# Fitting a nanobody to a Rho-GAP domain

On a Rho-GAP domain-containing protein from Saprolegniaceae, several helices and their neighboring loops form a surface where leucines and an alanine mingle with histidines and charged side chains. This is the patch our 126-residue nanobody is designed to cover. The structures and binding effects described here all come from a prediction model's assessment of the interface, with nothing measured.

Target sequence: MVLFEACFAPEPPASTCCIGAPYGTSHDLHIYYNYEAARFEVKGDAGRSLGAWNMNQHFNLPITHMPRTELRPYTERIPAVLVMLQHQFALHQGHVMPYIFRESPGKAARDRAIAAINSGTFRGADVDDVRIVADLIKVWFRELPTPLLHRVSMAAMDKFVHSEGTALPDLDPTEHAILLWLADLLLHVASAEKSNHMGIEQLSIILAPNLIRLDTPNPMVAVAASKASVDFLRHFLLERRKELAA

Starting nanobody: QVQLQESGGGLVQAGGSLRLSCAASGGIFATSNMAWFRQAPGKAREFAAGISYDGSSTDYEDSVKGRFTISRDNAKNTMYLQMNSLKPEDTAVYYCAAGDGLLIGLYRAQKWYAYWGKGTQVTVSS

Here is the predicted structure of the unmutated complex.
Amino acid sequence: MVLFEACFAPEPPASTCCIGAPYGTSHDLHIYYNYEAARFEVKGDAGRSLGAWNMNQHFNLPITHMPRTELRPYTERIPAVLVMLQHQFALHQGHVMPYIFRESPGKAARDRAIAAINSGTFRGADVDDVRIVADLIKVWFRELPTPLLHRVSMAAMDKFVHSEGTALPDLDPTEHAILLWLADLLLHVASAEKSNHMGIEQLSIILAPNLIRLDTPNPMVAVAASKASVDFLRHFLLERRKELAA
Amino acid sequence: QVQLQESGGGLVQAGGSLRLSCAASGGIFATSNMAWFRQAPGKAREFAAGISYDGSSTDYEDSVKGRFTISRDNAKNTMYLQMNSLKPEDTAVYYCAAGDGLLIGLYRAQKWYAYWGKGTQVTVSS
Repeated sequence: MVLFEACFAPEPPASTCCIGAPYGTSHDLHIYYNYEAARFEVKGDAGRSLGAWNMNQHFNLPITHMPRTELRPYTERIPAVLVMLQHQFALHQGHVMPYIFRESPGKAARDRAIAAINSGTFRGADVDDVRIVADLIKVWFRELPTPLLHRVSMAAMDKFVHSEGTALPDLDPTEHAILLWLADLLLHVASAEKSNHMGIEQLSIILAPNLIRLDTPNPMVAVAASKASVDFLRHFLLERRKELAA
Repeated sequence: QVQLQESGGGLVQAGGSLRLSCAASGGIFATSNMAWFRQAPGKAREFAAGISYDGSSTDYEDSVKGRFTISRDNAKNTMYLQMNSLKPEDTAVYYCAAGDGLLIGLYRAQKWYAYWGKGTQVTVSS
């Protein structure tokens, strides 16, 4: 079990935040991920770095309470922690790791990684098992207070599957961009299936449960919802793959 | 801040060779797929060649396949384009492009590349 310090949940009070630099100029601050330094930083209006940004909680927050950063080709900003995890995943060749996303790392190593992320001391050189990075991506989705696909009913999932991708469900633009981000990462992993044994079908099975919450006591409804989410994600990946190939 | 700088362009006679270089700074090179685009006079900027971040995959536009070779040296943060058997229709400004580290597949559309150099002129005379 991963334990987070819950010391950053609400937005900082105006009296103590960036306006608390009593100057009211903090509305122009921008959080971004510095790939060279492997850390979050703050920029002002002139584009000059104002220094490192530390946030002691990157998990179990509403998406609207997280720093987000621009990442092409997405039209909405992506949570900065996902950008950092993606960077580490690429640096450590996660896409060729056998059974990536399916096999979990040791709990102690995962707990240390989360603590380092929350303290701003997480370094690429400290990652000795890329399965930790993959697991943290799953944890991020699973721990969202509101699941990513919360707006998507089973009926909407079924309609999407049977429409051959033309009946995309009603998604918040930011939630849609994050789903596209996940799809692109999973398609990268699937492209190396011969090495990692993780194709679109297996990845959909492993990842879809992290995108929904089964809060029904009825096991028949729970099984149906789980199957619908897997079918939805699989078809979402297939349609995205066609888009990327065009 | 990510910056890309092309070099190696110039004037060459048909049948000749040039080698273009793209030096990257800003810490993104090792995790970015990269590409060369080119823009002939009066034409849209078009994909010429691409290479994955680890160098394991390459892609070439049909008109340059067999004549151009893309490569990268991640230790030097530099991508190369070796251009052989040059033709007058290869005359263009050549641009280095890099993704944001999420561009995992090699894609030809410009929208997948976040960072661009200023370009280097290649002129192939008859």

Residues are numbered sequentially along each chain, without an antibody numbering scheme. At the start, the binder's CDR1 loop sets T31 against target H87, A90 and L91, while Y53 in CDR2 hydrogen-bonds to target H95 and H188. CDR3 spans the target's L71–P73 loop and the helices bearing Q86, D184 and L244. Each variant is built on the baseline, the best design so far, and compared with it.

## CDR1 and the front of CDR3

From what the model says, I28M+T31R+D100W likely diminishes binding severely. In the baseline, T31 rests on a target helix, D100 hydrogen-bonds with target Y35 and R72, and I28 grazes target Y35. The variant cannot be placed reliably. Arginine and tryptophan may be too bulky here, but no single change can be blamed.

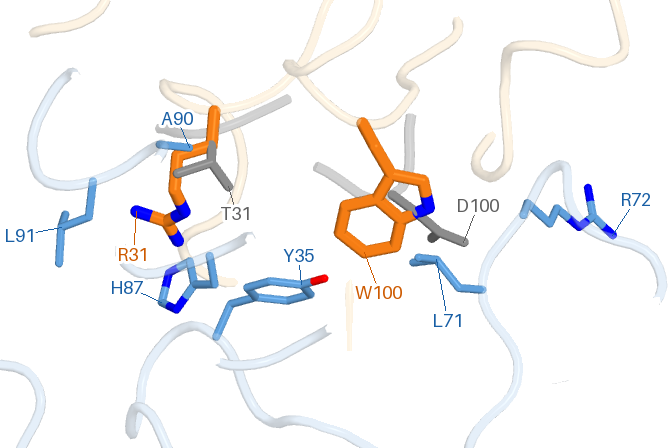
T31R and D100W, with old side chains in gray, new ones in orange, and target residues including Y35, R72 and H87 in blue. Throughout, dashed lines are the polar contacts of just the one model drawn; some don't hold up in repeat predictions, and the text doesn't count them.

Here is the prediction for D100N+L103I: binding is sharply up. The pose shifts, and N100 keeps the hydrogen bond to the target's R72 backbone while trading Y35 and L71 for a bond to Q86. L103 has no steady partner, whereas I103 meets target P73, D184 and L244. Binder L102 also gains target D184 and L185. A neutral amide and a beta-branched side chain may together seat the loop better, and this pair becomes the baseline.

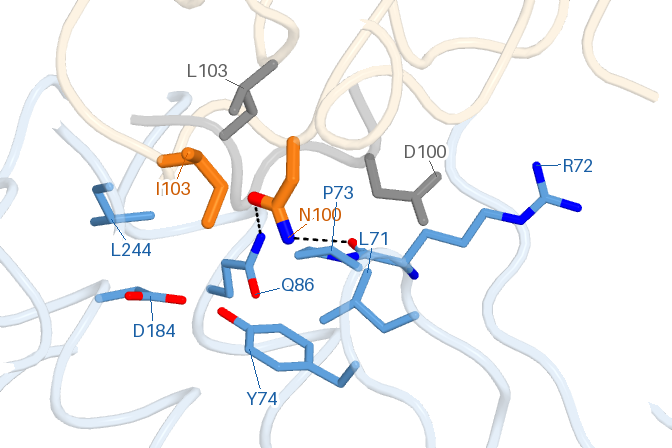
D100N+L103I near target R72, P73, Q86, D184 and L244, with the old binder laid onto the new pose.

As a variant of this baseline, I103R is predicted to be a much weaker binder. The arginine leaves target P73, D184 and L244 for A90 and H188, hydrogen-bonding to the A90 backbone. A long, charged side chain seems a poor substitute for compact hydrocarbon between the target's proline and leucine.

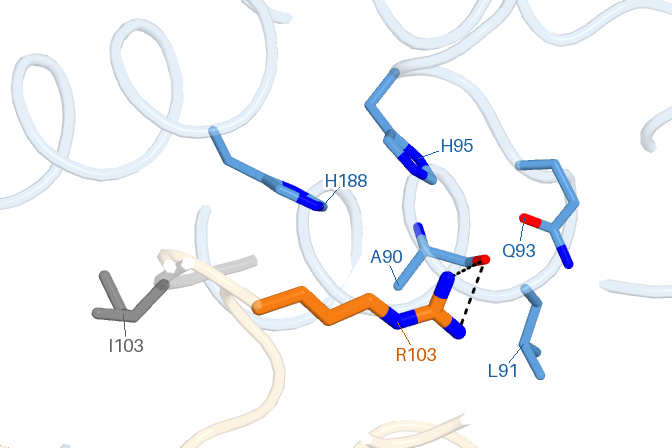
I103R near target A90, H95 and H188, with the old binder laid onto the new pose.

The I103W variant is expected to show far weaker binding than the baseline. Tryptophan also leaves the isoleucine's site, settling among target Q86, A90, W181, D184, L185 and H188. Meanwhile binder L102 loses target D184 and L185. The big ring appears to compete with its own neighbor, so its extensive contacts come at a price.

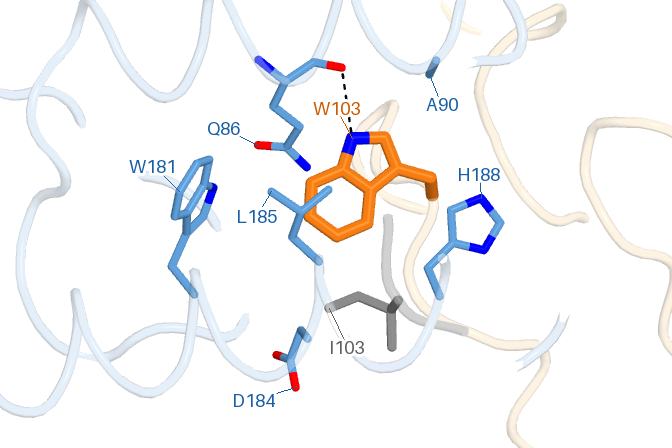
I103W near target Q86, W181, L185 and H188, with the old binder laid onto the new pose.

Computed against the baseline, T31G+N100Q+Y107F comes out strongly negative for binding. Glycine removes the side chain lying against target H87, A90 and L91, glutamine lengthens the amide that links target R72 and Q86, and phenylalanine drops a hydroxyl from the ring beside target L244. With no dependable pose, the contacts cannot tell us which matters most.

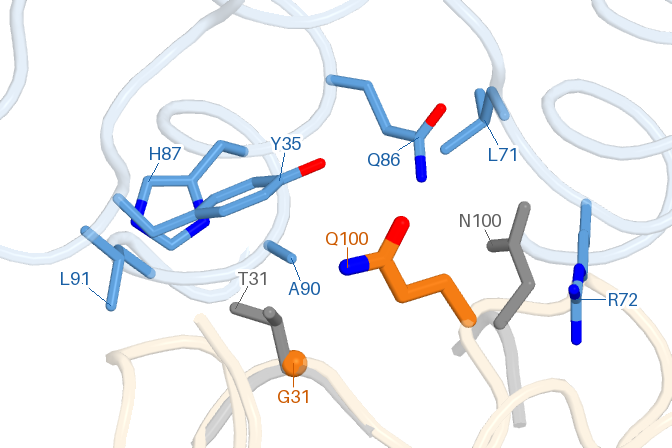
N100Q and T31G near target R72, Q86, H87 and L91, with the variant laid onto the earlier pose.

## CDR3 against the target's helices

According to the model, L102Y+A114D likely has little effect on binding. The pose shifts, and position 102 moves from the target pocket of Q86, W181, D184 and L185 to H87 and A90. D114 adds a salt bridge to the existing contact with target R72, while binder Y53 loses its bond to target H95. Gains and losses may cancel, and neither change is kept.

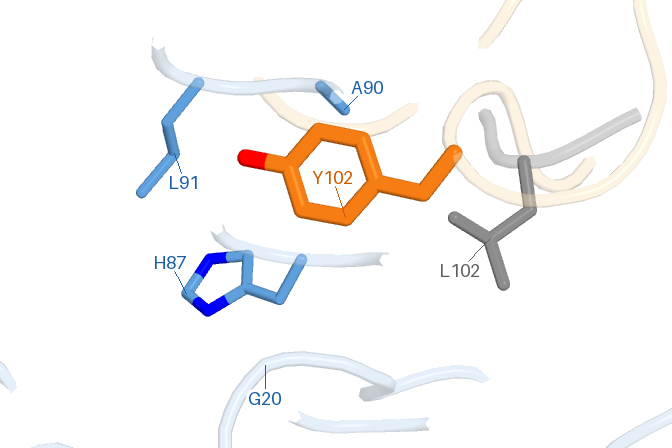
L102Y near target H87, A90 and L91, with the old binder laid onto the new pose.

The model's call for L102Y+W112Y is that binding is down. This time Y102 touches target L71, Y74, Q86 and D184, again missing W181 and L185, and binder I103 loses target P73. Y112 retains the tryptophan's partners, target P73 and L244. That points tentatively to position 102, where a hydroxyl may be awkward to bury.

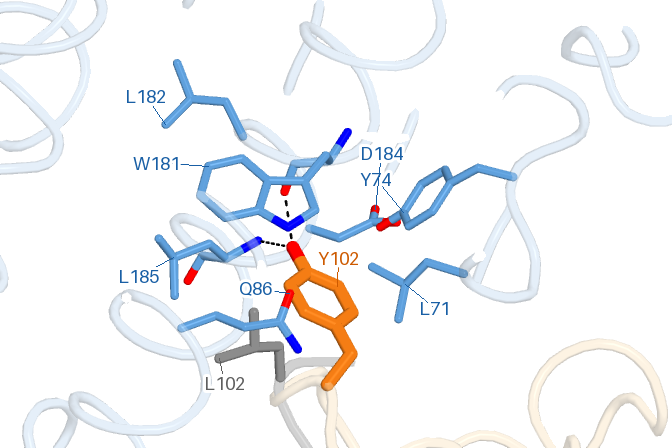
L102Y near target L71, Y74, Q86 and D184, with the old binder laid onto the new pose.

Relative to the baseline, L102R is modelled as a far weaker binder, and no trustworthy pose emerges. The leucine's pocket includes target D184, which might look inviting for arginine. But target W181 and L185 line it too, and burying a charge beside them probably costs more than a salt bridge could repay.

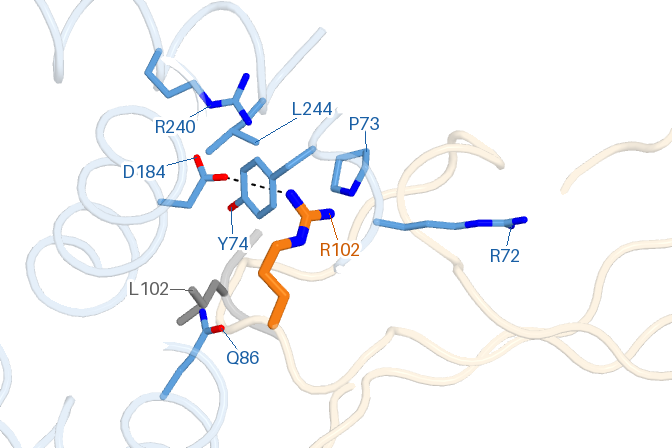
L102R with target residues including Y74, Q86 and D184.

The G101P variant is expected to bind more strongly than the baseline. Glycine only brushes target H188, whereas the proline ring rests against target A90. Elsewhere, binder G26 gains a backbone-to-backbone hydrogen bond with target E36. Proline adds nonpolar surface and restricts the backbone, which may hold CDR3 in a useful shape. The change is carried forward.

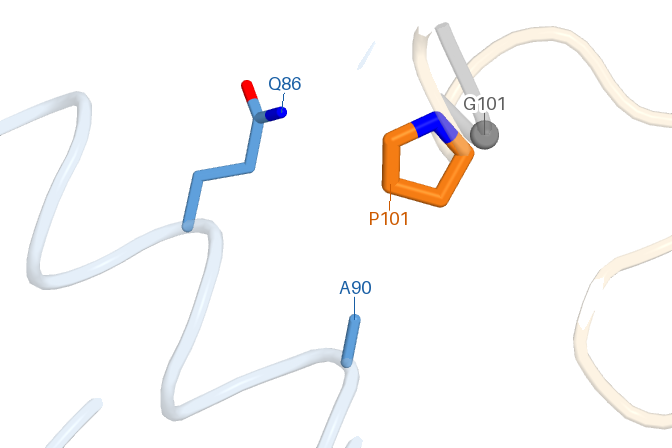
G101P beside target Q86 and A90.

## CDR2 and the flanks of CDR3

Set against the new baseline, Y53Q+K111R+Y113L has a strongly negative computed effect on binding. Y53 lies against target A90 and H188 and hydrogen-bonds to H95 and H188, while glutamine merely skims Q93 and H95. L113 loses a backbone hydrogen bond to target R72, and position 111 stays peripheral. Binder T31 also lets go of target H87 and L91. Losing the ring at 53 is a plausible cause, though it is not isolated.

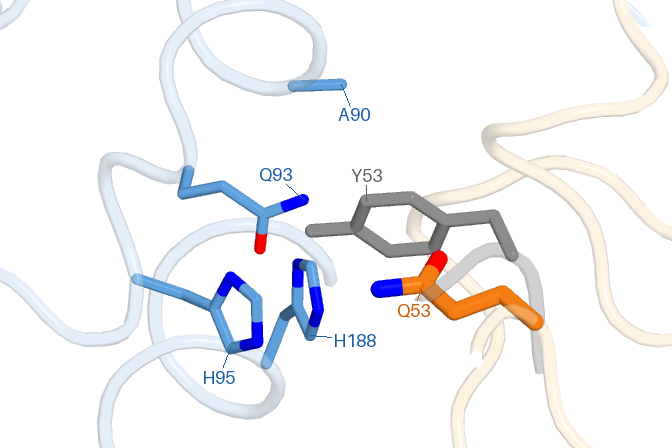
Y53Q with target A90, Q93, H95 and H188.

Going by the model, I104H+Q110Y likely leaves binding about where it is. Histidine turns the isoleucine's contact with target H188 into a light touch on H188 and S191, and Y110 gives up a faint contact with target R72. Neither original side chain seems critical, and the baseline stays.

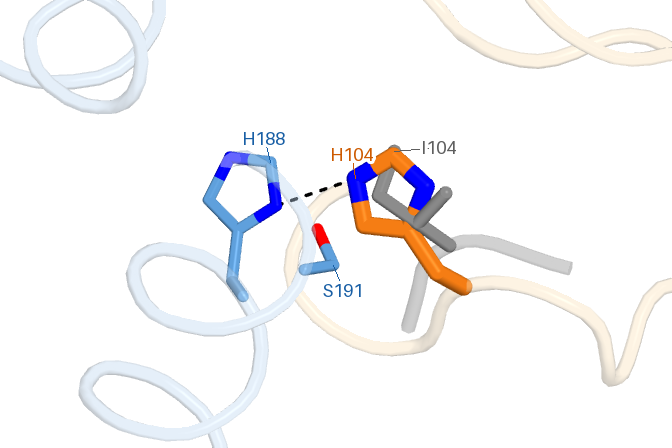
I104H beside target H188 and S191.

For Y53S+Y113E, the forecast is that binding falls steeply. Serine has no steady target contact, presumably being too short to reach the histidines, and E113 only grazes target R72 in place of the earlier backbone bond. Binder T31 again loses target H87, suggesting that the disturbance spreads to CDR1.

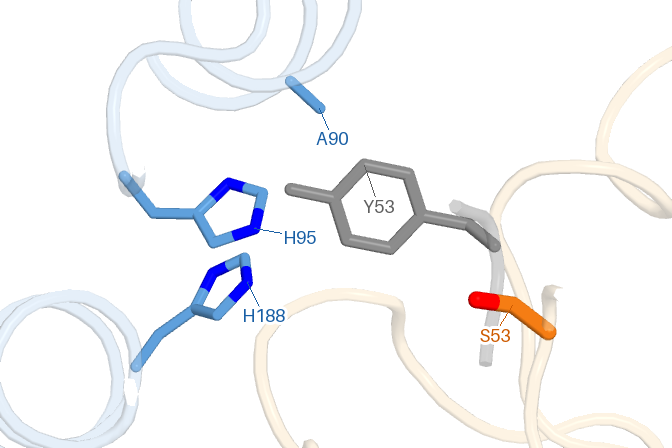
Y53S with target A90, H95 and H188.

W112T is predicted to be about as effective a binder as the baseline. Threonine keeps target P73 but loses L244, and binder A114 slips off target R72. A large ring therefore looks dispensable at 112, although the change offers no clear gain and is not kept.

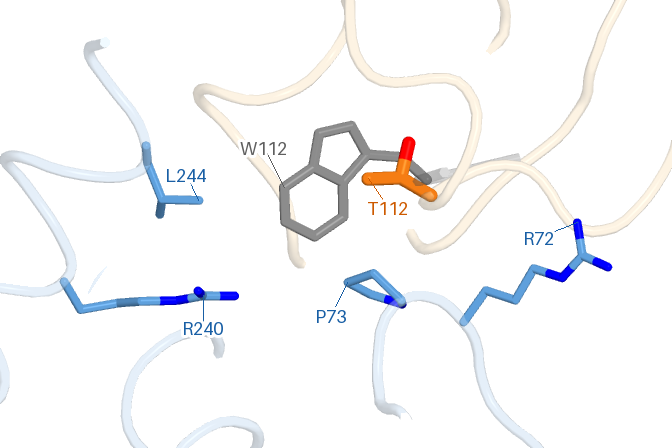
W112T with target R72, P73, R240 and L244.

The N100D variant is expected to bind much more weakly than the baseline. Restoring the aspartate replaces hydrogen bonds to target Q86 and the R72 backbone with a salt bridge to R72. The pose shifts, separating binder P101 from target A90 and binder L102 from target D184. Asparagine's side chain can donate hydrogen bonds and a charged aspartate's cannot, which may explain why such similar shapes fare so differently.

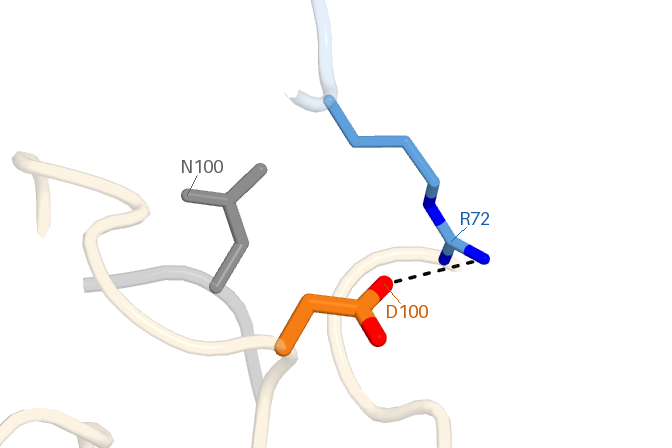
N100D beside target R72, with the old binder laid onto the new pose.

Computed against the baseline, Y53A+L106V is strongly unfavorable for binding. Alanine loses the tyrosine's hold on target A90, H95 and H188, and binder T31 once more parts from target H87. Position 106 has no steady target contact before or after, so the missing tyrosine is the likelier cause.

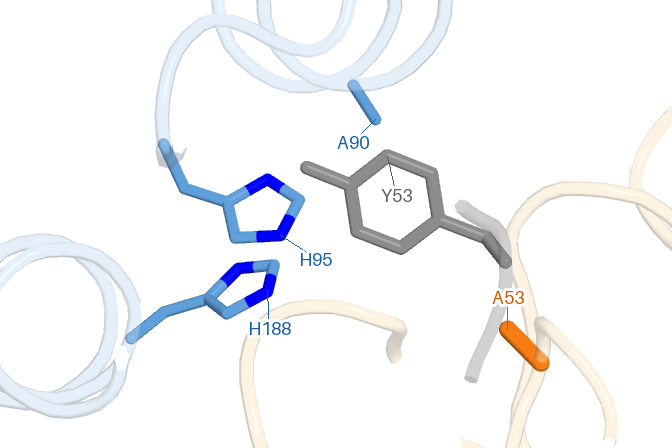
Y53A with target A90, H95 and H188.

## Around target Q86 and A90

From what the model says, L102F+G105N+A114G likely enhances binding. Phenylalanine keeps the leucine's contacts with target Q86, W181, D184, L185 and H188 and also reaches F89. G114 swaps packing against target R72 for a backbone hydrogen bond to it, while N105, like the glycine before it, has no steady partner. Binder P101 gains target Q86, though binder G26 loses its backbone pairing with target E36. A better-filled pocket is an appealing explanation, but the changes arrive together, and all join the baseline.

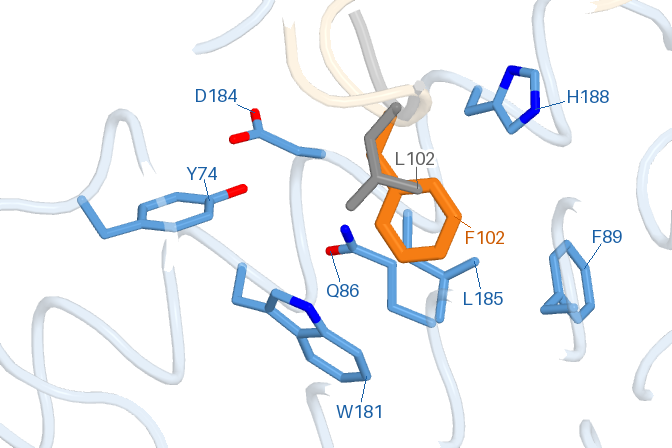
L102F among target Q86, F89, W181, D184, L185 and H188.

Here is the prediction for D54Q+P101R: binding is sharply down. In the baseline, D54 hydrogen-bonds to target H95, and P101 nestles against target Q86 and A90. The model finds no convincing placement for the variant. Arginine may crowd the helix and loosen the loop, or glutamine may disrupt the histidine contact.

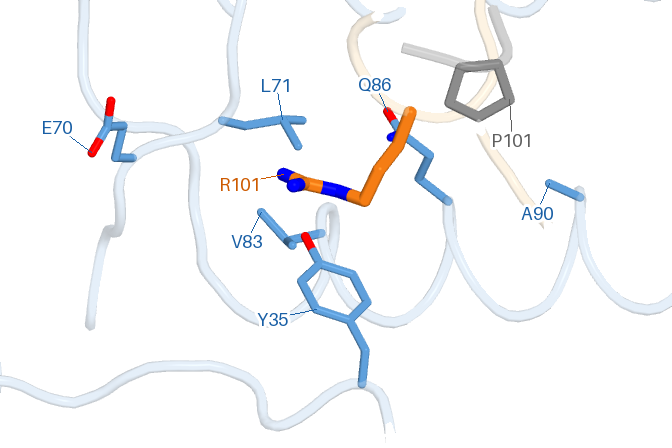
P101R near target Y35, L71, Q86 and A90, with the variant laid onto the earlier pose.

## The whole interface

The best design overall carries D100N+G101P+L102F+L103I+G105N+A114G. It is predicted to bind far better than the starting nanobody, and the model is confident in its interface.

Final nanobody: QVQLQESGGGLVQAGGSLRLSCAASGGIFATSNMAWFRQAPGKAREFAAGISYDGSSTDYEDSVKGRFTISRDNAKNTMYLQMNSLKPEDTAVYYCAAGNPFIINLYRAQKWYGYWGKGTQVTVSS

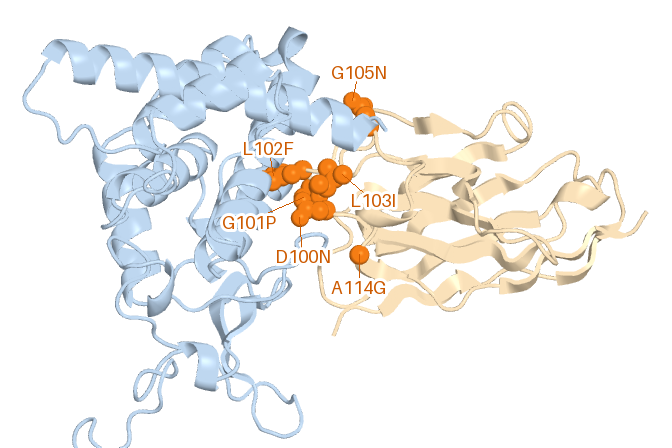
The final complex, with the target pale blue, the binder pale orange, and side chains that differ from the start as orange spheres.

The predictions favor an interface centered on binder positions 100 to 103. Position 100 does best with asparagine, whose neutral amide links target Q86 and the R72 backbone, and 101 with proline against target A90. Position 102 suits a nonpolar side chain, leucine or the final design's phenylalanine, in the pocket by target W181 and L185. At 103, a compact isoleucine fits between target P73 and L244.

Around that core, the model favors keeping binder Y53 against target H95 and H188, and binder T31 against target H87, although neither is ever changed alone. Binder positions 104, 110 and 112 appear more forgiving.

The predictions argue against arginine at 102 or 103, tryptophan at 103, aspartate at 100 and smaller side chains at 53, and they show no benefit in the variants with tyrosine at 102. On this surface, a new salt bridge or a larger ring appears to be worth little if it pulls the neighboring CDR3 residues out of place.